The target was the addiction module toxin RelE from Streptococcus.

Target sequence: MGYKIKYAKEALNELDEIFNFISSVSVSGAKNVVNRIREKVNKLTFMPSGFDFDDRIGRRLHDKFKTEALVSDDYLILFVVDEENKEVIITHFIPSKSDYMRLLKK

Starting nanobody, numbered sequentially along the chain: EVQLVESGGGLVQPGRSLTLSCAASGFDFGDRAMGWYRQAPGKQRELVAAILFRIAAYADSVKGRFTISRDNAKNSIYLQMNSLRPEDTALYYCAANPGSTLARAAYWGQGTQVTVSS

Folding the sequences together gives this model.
Amino acid sequence: MGYKIKYAKEALNELDEIFNFISSVSVSGAKNVVNRIREKVNKLTFMPSGFDFDDRIGRRLHDKFKTEALVSDDYLILFVVDEENKEVIITHFIPSKSDYMRLLKK
Amino acid sequence: EVQLVESGGGLVQPGRSLTLSCAASGFDFGDRAMGWYRQAPGKQRELVAAILFRIAAYADSVKGRFTISRDNAKNSIYLQMNSLRPEDTALYYCAANPGSTLARAAYWGQGTQVTVSS
């Protein structure tokens, strides 16, 4: 059976910010980047897996869930898998070479 | 007072390269959107390259030829312009916005002239 995809409010806001930034220079470029992000997220409906983001940054972002990540263009898609409810929760979209701790304020 | 100072413009032949610099003072670049506009005589000003953190975006007319970069230690951004064409002739402005977009840039430099002619 597949997983349901849910988006945290922060992730939706960050996706809007990505779109707005790129579209200030190229609307077609913004659409393409967002479409590629959506394609990567859709693949998480079946056997969701990414690299261990908590390990990458040396700390846990959430008490109950391990944060995993996928790369799309210059962005990271951060997500957690809730096995009990069969859900993938997209928690953030952030630049892939950024100061993660500053951007992911608690 | 916020100041943006462009430099590096000049007269070059088609096919050559040029690097523009923009030094900022009076504010921290930090996580602000910065970019390069250009305005040819009788044309509207157009945004050709933007950078937010280390992520760059380009207008289709310059993609693959121009590269924007930033050096936070020098509070500066740069525009590397390769394979220059006569239609790149314009006054180039550095711009900044306190937010994450350059749709309504709040700060502008005086501009540096780039002329591409044989």

All structures and binding outcomes here were computed, not measured.

## Round 1: L52R

The binder's L52, in CDR2, rested against F21 on a target helix. For L52R, the model expected binding to rise sharply, and this became the working design.

The arginine kept that contact and added a salt bridge to target E17, while binder T101 gained a hydrogen bond to the backbone of target N20. Arginine probably suited the spot because its stem could cover the aromatic ring while its positive tip reached the acid.

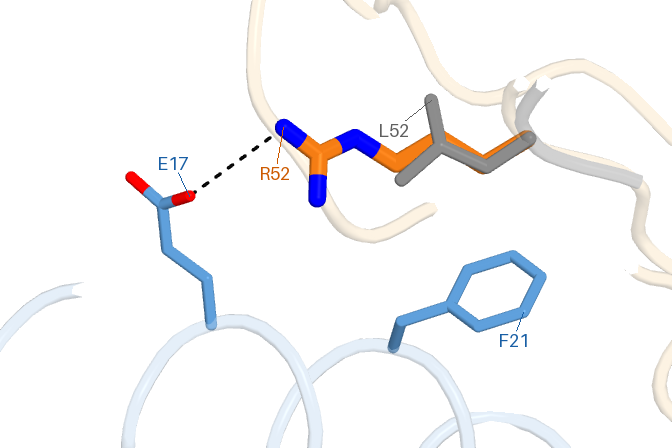
L52R beside target E17 and F21, with the old side chain gray, the new one orange and target residues blue. These views use one predicted model apiece and draw its polar contacts as dashes; only those that persist from model to model count as bonds in the text.

## Round 2: R52K

Lysine replaced the arginine spanning target E17 and F21. In predicted binding, R52K was a large step backward.

Lysine still touched F21, but the salt bridge disappeared, as did the hydrogen bond to target N20. Positive charge alone seemed insufficient without arginine's longer reach and broad, forked tip.

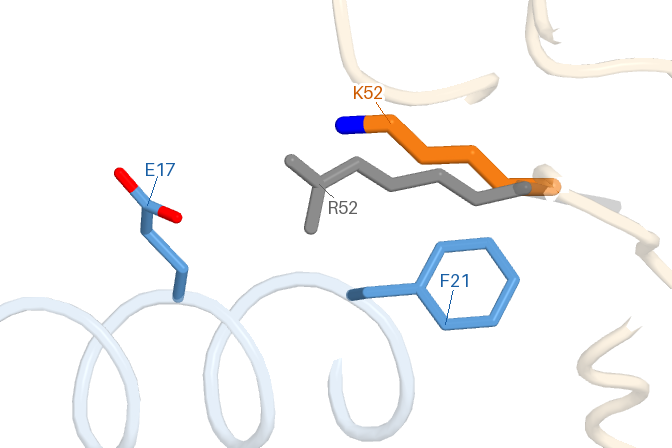
R52K with target E17 and F21.

## Round 3: D31S and F53A

In CDR1, D31 grazed target R102, while F53 in CDR2 lay against target P95 and L103. Predicted affinity after D31S and F53A turned out far lower.

The model could not place the binder reliably, leaving no contacts to interpret. Losing the charge, the aromatic ring or both may have been responsible.

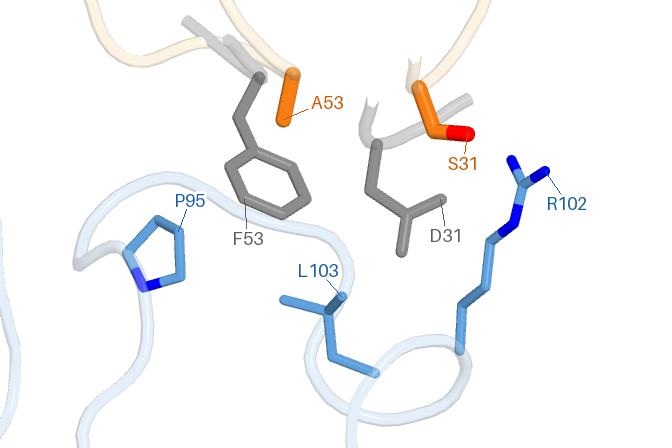
F53A and D31S with target P95, R102 and L103.

## Round 4: I51T, Y58F and S100L

In CDR2, I51 brushed target F21 and Y58 skimmed target V25 and S26, while S100 in CDR3 sat against target E17. With all three changed, the model expected binding to fall steeply.

Each replacement kept its predecessor's contacts, but binder T101 lost its hydrogen bond to target N20. Those small differences did not clearly explain the drop.

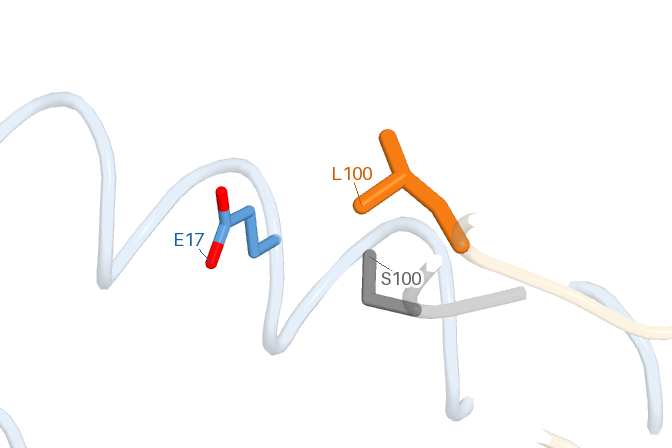
S100L beside target E17.

## Round 5: R54W

The binder's R54, in CDR2, only just reached K97 in a target loop. R54W was a predicted step backward from the working design.

Tryptophan settled against target P95 and L103, but binder R52 lost its salt bridge, and contacts with target F21 and S24 were rearranged or lost. Accommodating the large ring may have disturbed the grip on the helix.

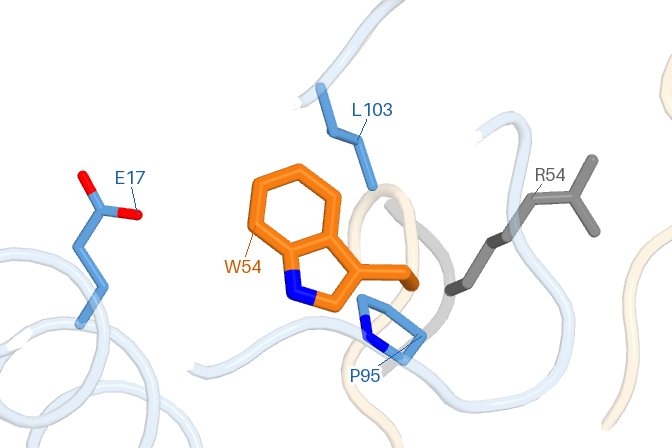
R54W with target E17, P95 and L103, the old binder overlaid on the new pose.

## Round 6: L102D

In CDR3, L102 made glancing contact with target S24. Computed affinity following L102D was lower.

Aspartate found no lasting partner, binder A33 left target F21, and the hydrogen bond to target N20 broke. An unpaired charge at the interface's edge may have unsettled the loop.

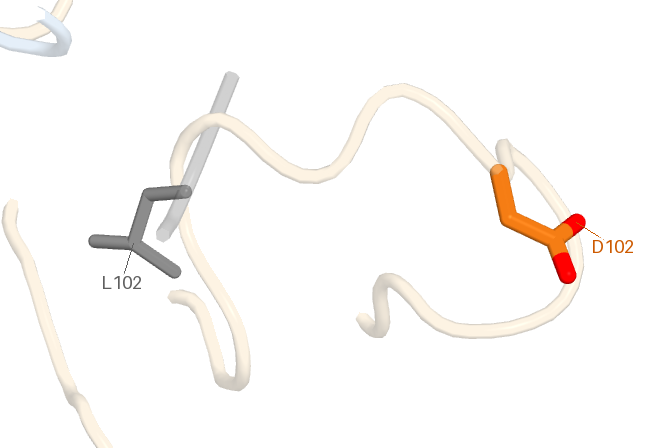
L102D, with the old binder overlaid on the new pose and no target residue near enough to draw.

## Round 7: A57M and T101V

A57 in CDR2 nestled against target F21 and I22, and T101 in CDR3 hydrogen-bonded to the backbone of target N20. For A57M with T101V, the model expected much weaker binding.

Methionine added contact with target V25. Valine still touched N20 but had no hydroxyl to bond with it. Crowding at 57 or lost polarity at 101 could each have contributed.

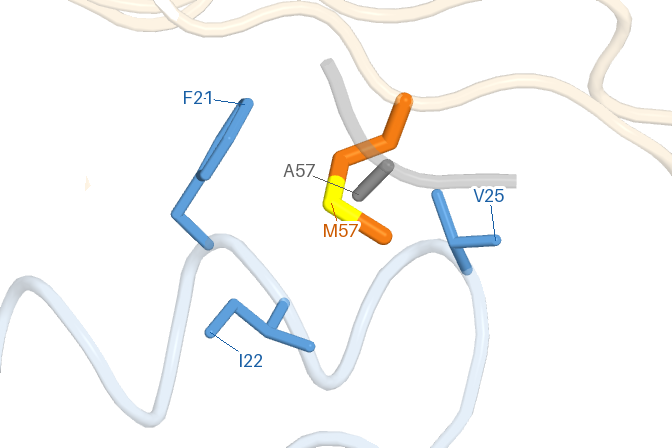
A57M among target F21, I22 and V25.

## Round 8: I55V

In CDR2, I55 leaned on target D74, Y75 and P95. In modelled binding, I55V was neither a gain nor a loss, so the working design still carried only L52R.

Valine, one carbon smaller, held D74 and Y75 but let go of P95, suggesting that this contact was dispensable.

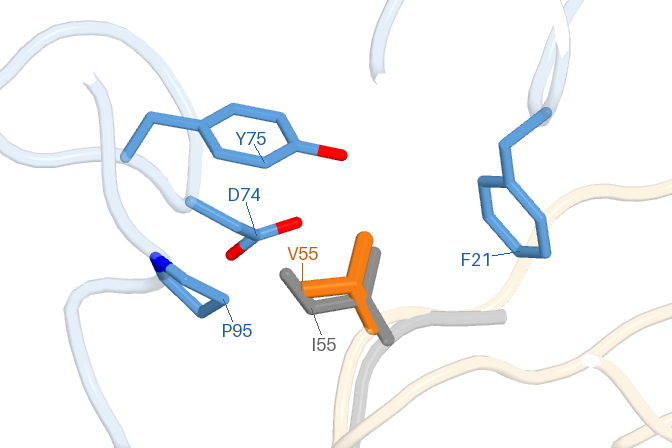
I55V with target F21, D74, Y75 and P95.

## Round 9: A57V

Valine replaced the binder's A57, which touched target F21 and I22. Predicted affinity was essentially unchanged, and the alanine stayed.

Valine kept both contacts and reached target V25 too. This hydrophobic patch apparently had room for a little more bulk without rewarding it.

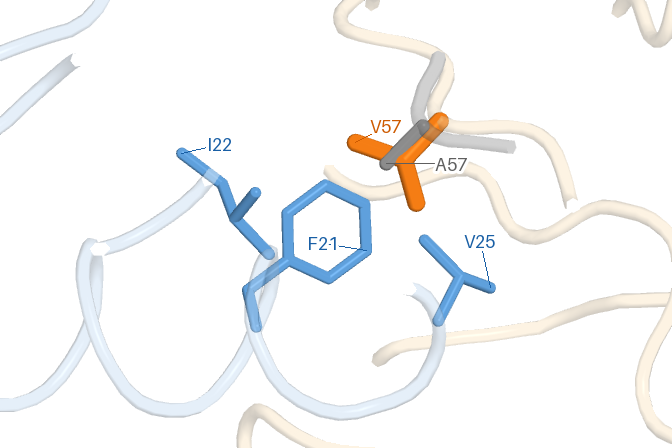
A57V among target F21, I22 and V25.

## Round 10: R54H, S100A and T101S

The binder's R54 grazed target K97, its S100 touched target E17, and its T101 bonded to target N20. For R54H, S100A and T101S together, the model expected binding to rise, and all three joined the working design.

Histidine fitted against target D74, P95, S96 and K97 and hydrogen-bonded to the K97 backbone. Binder A100 and S101 preserved the earlier contacts. A compact, polar ring plausibly suited this loop, though histidine's share of the gain was never isolated.

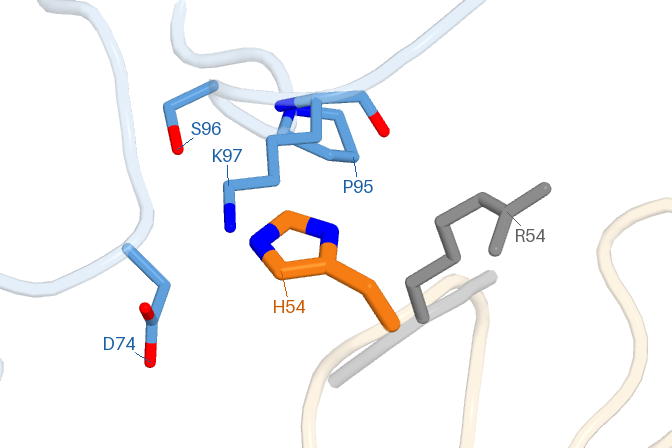
R54H with target D74, P95, S96 and K97.

## Round 11: D31Y and Y58K

The binder's D31 now formed salt bridges with target R102 and K106, while its Y58 skimmed target V25 and S26. In predicted binding, D31Y with Y58K was a setback.

Tyrosine hydrogen-bonded to R102 and lay against it and target L103, while lysine remained peripheral. Binder S101 lost hold of target N20. A neutral ring may have been a poor substitute for an acid beside two positive charges.

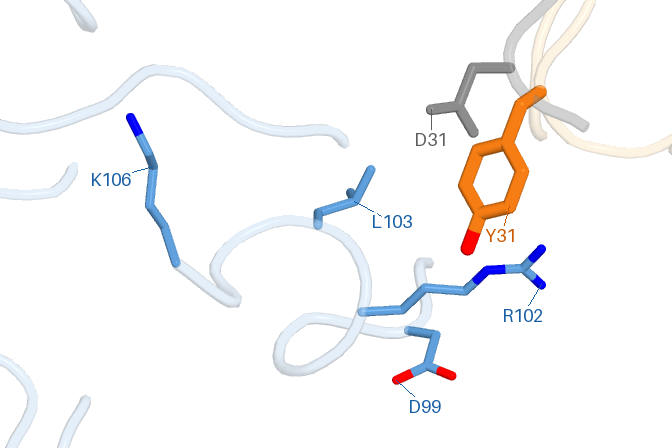
D31Y with target D99, R102, L103 and K106.

## Round 12: A33K

In CDR1, A33 sat against target F21. Modelled affinity after A33K turned out lower.

Lysine still touched F21, and framework D60 gained hydrogen bonds to target S26 and S28. However, binder A57, A100 and S101 lost interactions with target F21, E17 and N20, respectively. The long, charged side chain probably nudged the binder out of position on the helix.

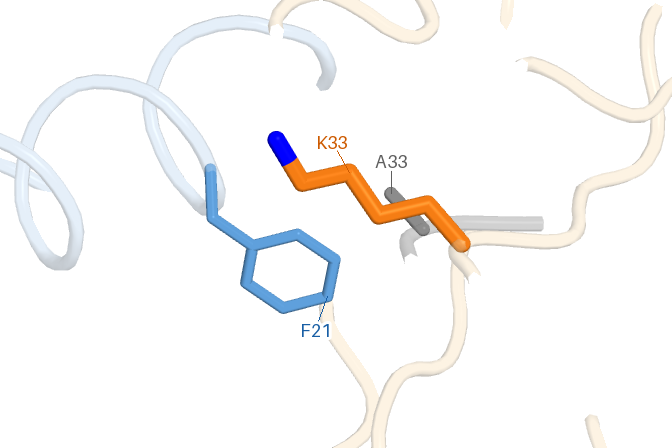
A33K beside target F21.

## Round 13: F53I, Y58I and S101V

The binder's F53 covered target P95 and L103, its Y58 brushed target V25 and S26, and its S101 bonded to target N20. For these three changes, the model expected a large fall in binding.

Binder I53 reached only P95, I58 stayed marginal and V101 had no stable contact. The salt bridge to target E17 vanished too. Removing both a ring and a hydroxyl may have loosened two separate parts of the interface.

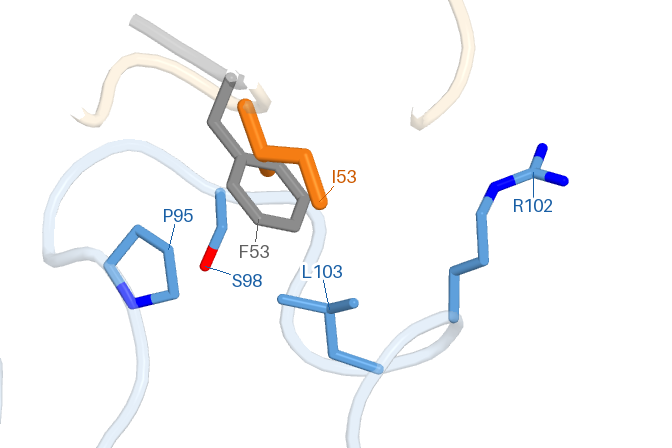
F53I with target P95, S98, R102 and L103.

## Round 14: A33P, R52Q and F53W

Binder A33 and R52 both touched target F21, with R52 also pairing with target E17, and binder F53 met target P95 and L103. Together, A33P, R52Q and F53W were a predicted step down in binding.

Tryptophan added target S98, but proline left F21, glutamine made no salt bridge, and CDR3 lost contacts with target E17 and N20. Losses along the helix likely outweighed the gains elsewhere.

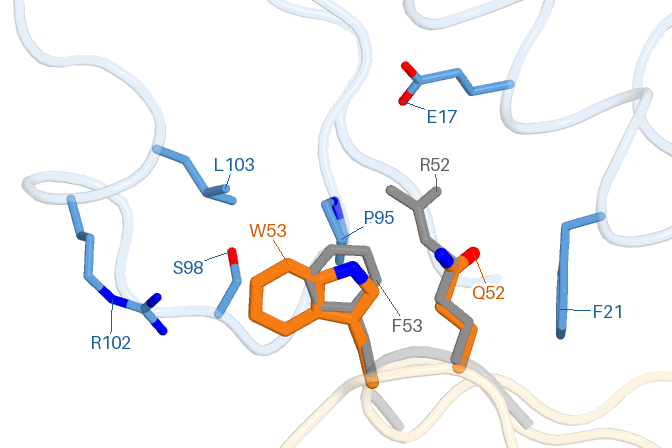
F53W and R52Q with target E17, F21, P95, S98, R102 and L103.

## Round 15: A57F and Y58L

The binder's A57 was tucked against target F21, I22 and V25, while its Y58 lightly touched target V25 and S26. Computed affinity following A57F and Y58L was far lower.

The binder shifted, putting phenylalanine against target I22, S26 and G29 and leucine just within reach of target D74. The salt bridge to target R102 broke. The ring was probably too large for the space alanine had occupied.

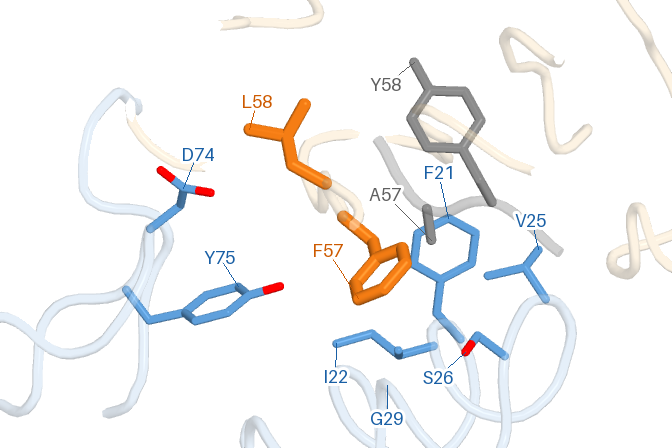
A57F and Y58L with target F21, I22, V25, S26, G29, D74 and Y75.

## Round 16: A33T, F53R and I55V

Binder A33 contacted target F21, binder F53 met target P95 and L103, and binder I55 lay on target D74 and Y75. For A33T, F53R and I55V, the model expected binding to fall.

All three kept their partners, and valine added target F21 and P95. Yet binder H54 lost its hold on target P95 and K97. Placing a charge on the hydrophobic patch may have displaced the neighboring histidine.

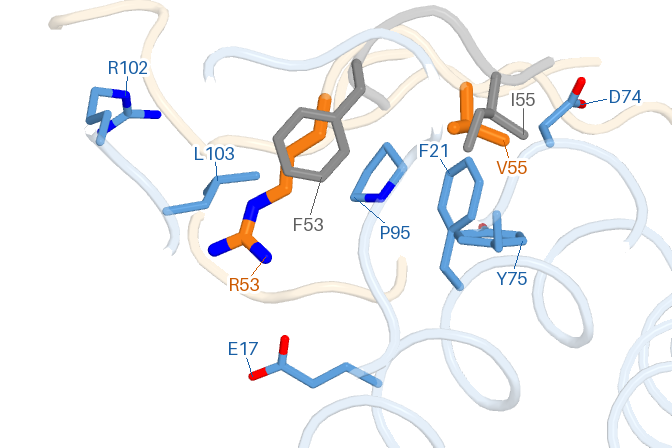
I55V and F53R with target E17, F21, D74, Y75, P95, R102 and L103.

## Round 17: R32Y and I55V

In CDR1, R32 had no consistent target contact, while binder I55 rested on target D74 and Y75. In predicted binding, R32Y with I55V was an improvement, and both entered the working design.

Valine added target F21, tyrosine made no steady contact, and binder S101 lost its hydrogen bond to target N20. I55V had been neutral in an earlier background, hinting at an indirect role for R32Y, but the contacts did not explain the gain.

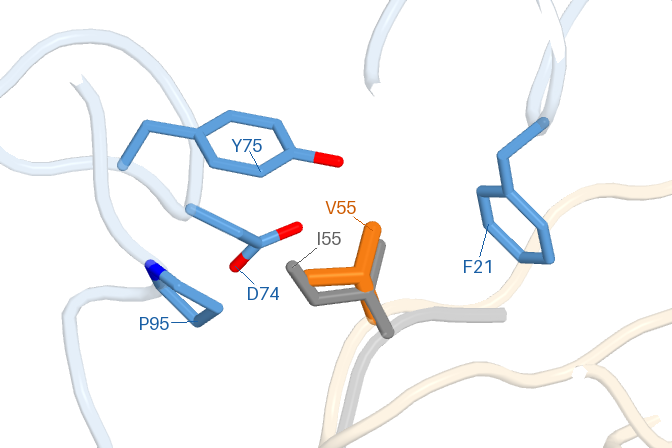
I55V with target F21, D74, Y75 and P95.

## Round 18: Y58F and L102I

The binder's Y58 skimmed target V25 and S26, and its L102 grazed target S24. Predicted affinity after Y58F and L102I came out lower, and neither was kept.

Both replacements made the same light contacts. Binder A103 gained target S24, while binder A57 lost target I22. A subtle repositioning was possible, but the cause remained unclear.

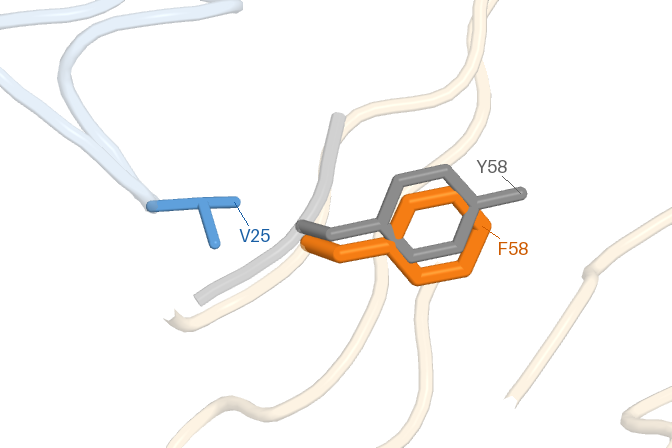
Y58F beside target V25.

## What the predictions favored

The best design came from round 17 and carried R32Y, L52R, R54H, I55V, S100A and T101S. It was predicted to bind far better than the start, with a confidently modelled interface.

Final sequence: EVQLVESGGGLVQPGRSLTLSCAASGFDFGDYAMGWYRQAPGKQRELVAAIRFHVAAYADSVKGRFTISRDNAKNSIYLQMNSLRPEDTALYYCAANPGASLARAAYWGQGTQVTVSS

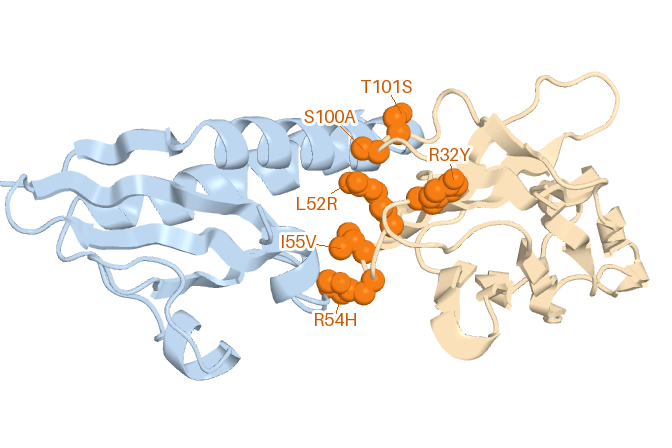
The final complex, with the target pale blue, the binder pale orange and side chains that differ from the start as orange spheres.

The predictions favored an interface carried by CDR2. The clearest preference was arginine at binder position 52, spanning target E17 and F21. Position 55 accepted isoleucine or valine against target D74 and Y75, and position 57 accepted alanine or valine near target I22 and V25. In CDR1, alanine at 33 suited target F21 better than lysine did.

Evidence from combined changes was less direct. It favored an acid at binder position 31 facing target R102, phenylalanine at 53 over target P95 and L103, and histidine at 54 along target S96 and K97. In CDR3, it favored a small residue at 100 beside target E17 and a small polar one at 101 beside target N20.

On the binder, the predictions argued against lysine at 52 or 33, tryptophan at 54, aspartate at 102 and, more tentatively, bulky residues at 57. Every design that replaced binder Y58 also fared worse, though it was never changed alone. Added contacts tended not to pay when they came at the expense of the salt bridges to target E17 and R102.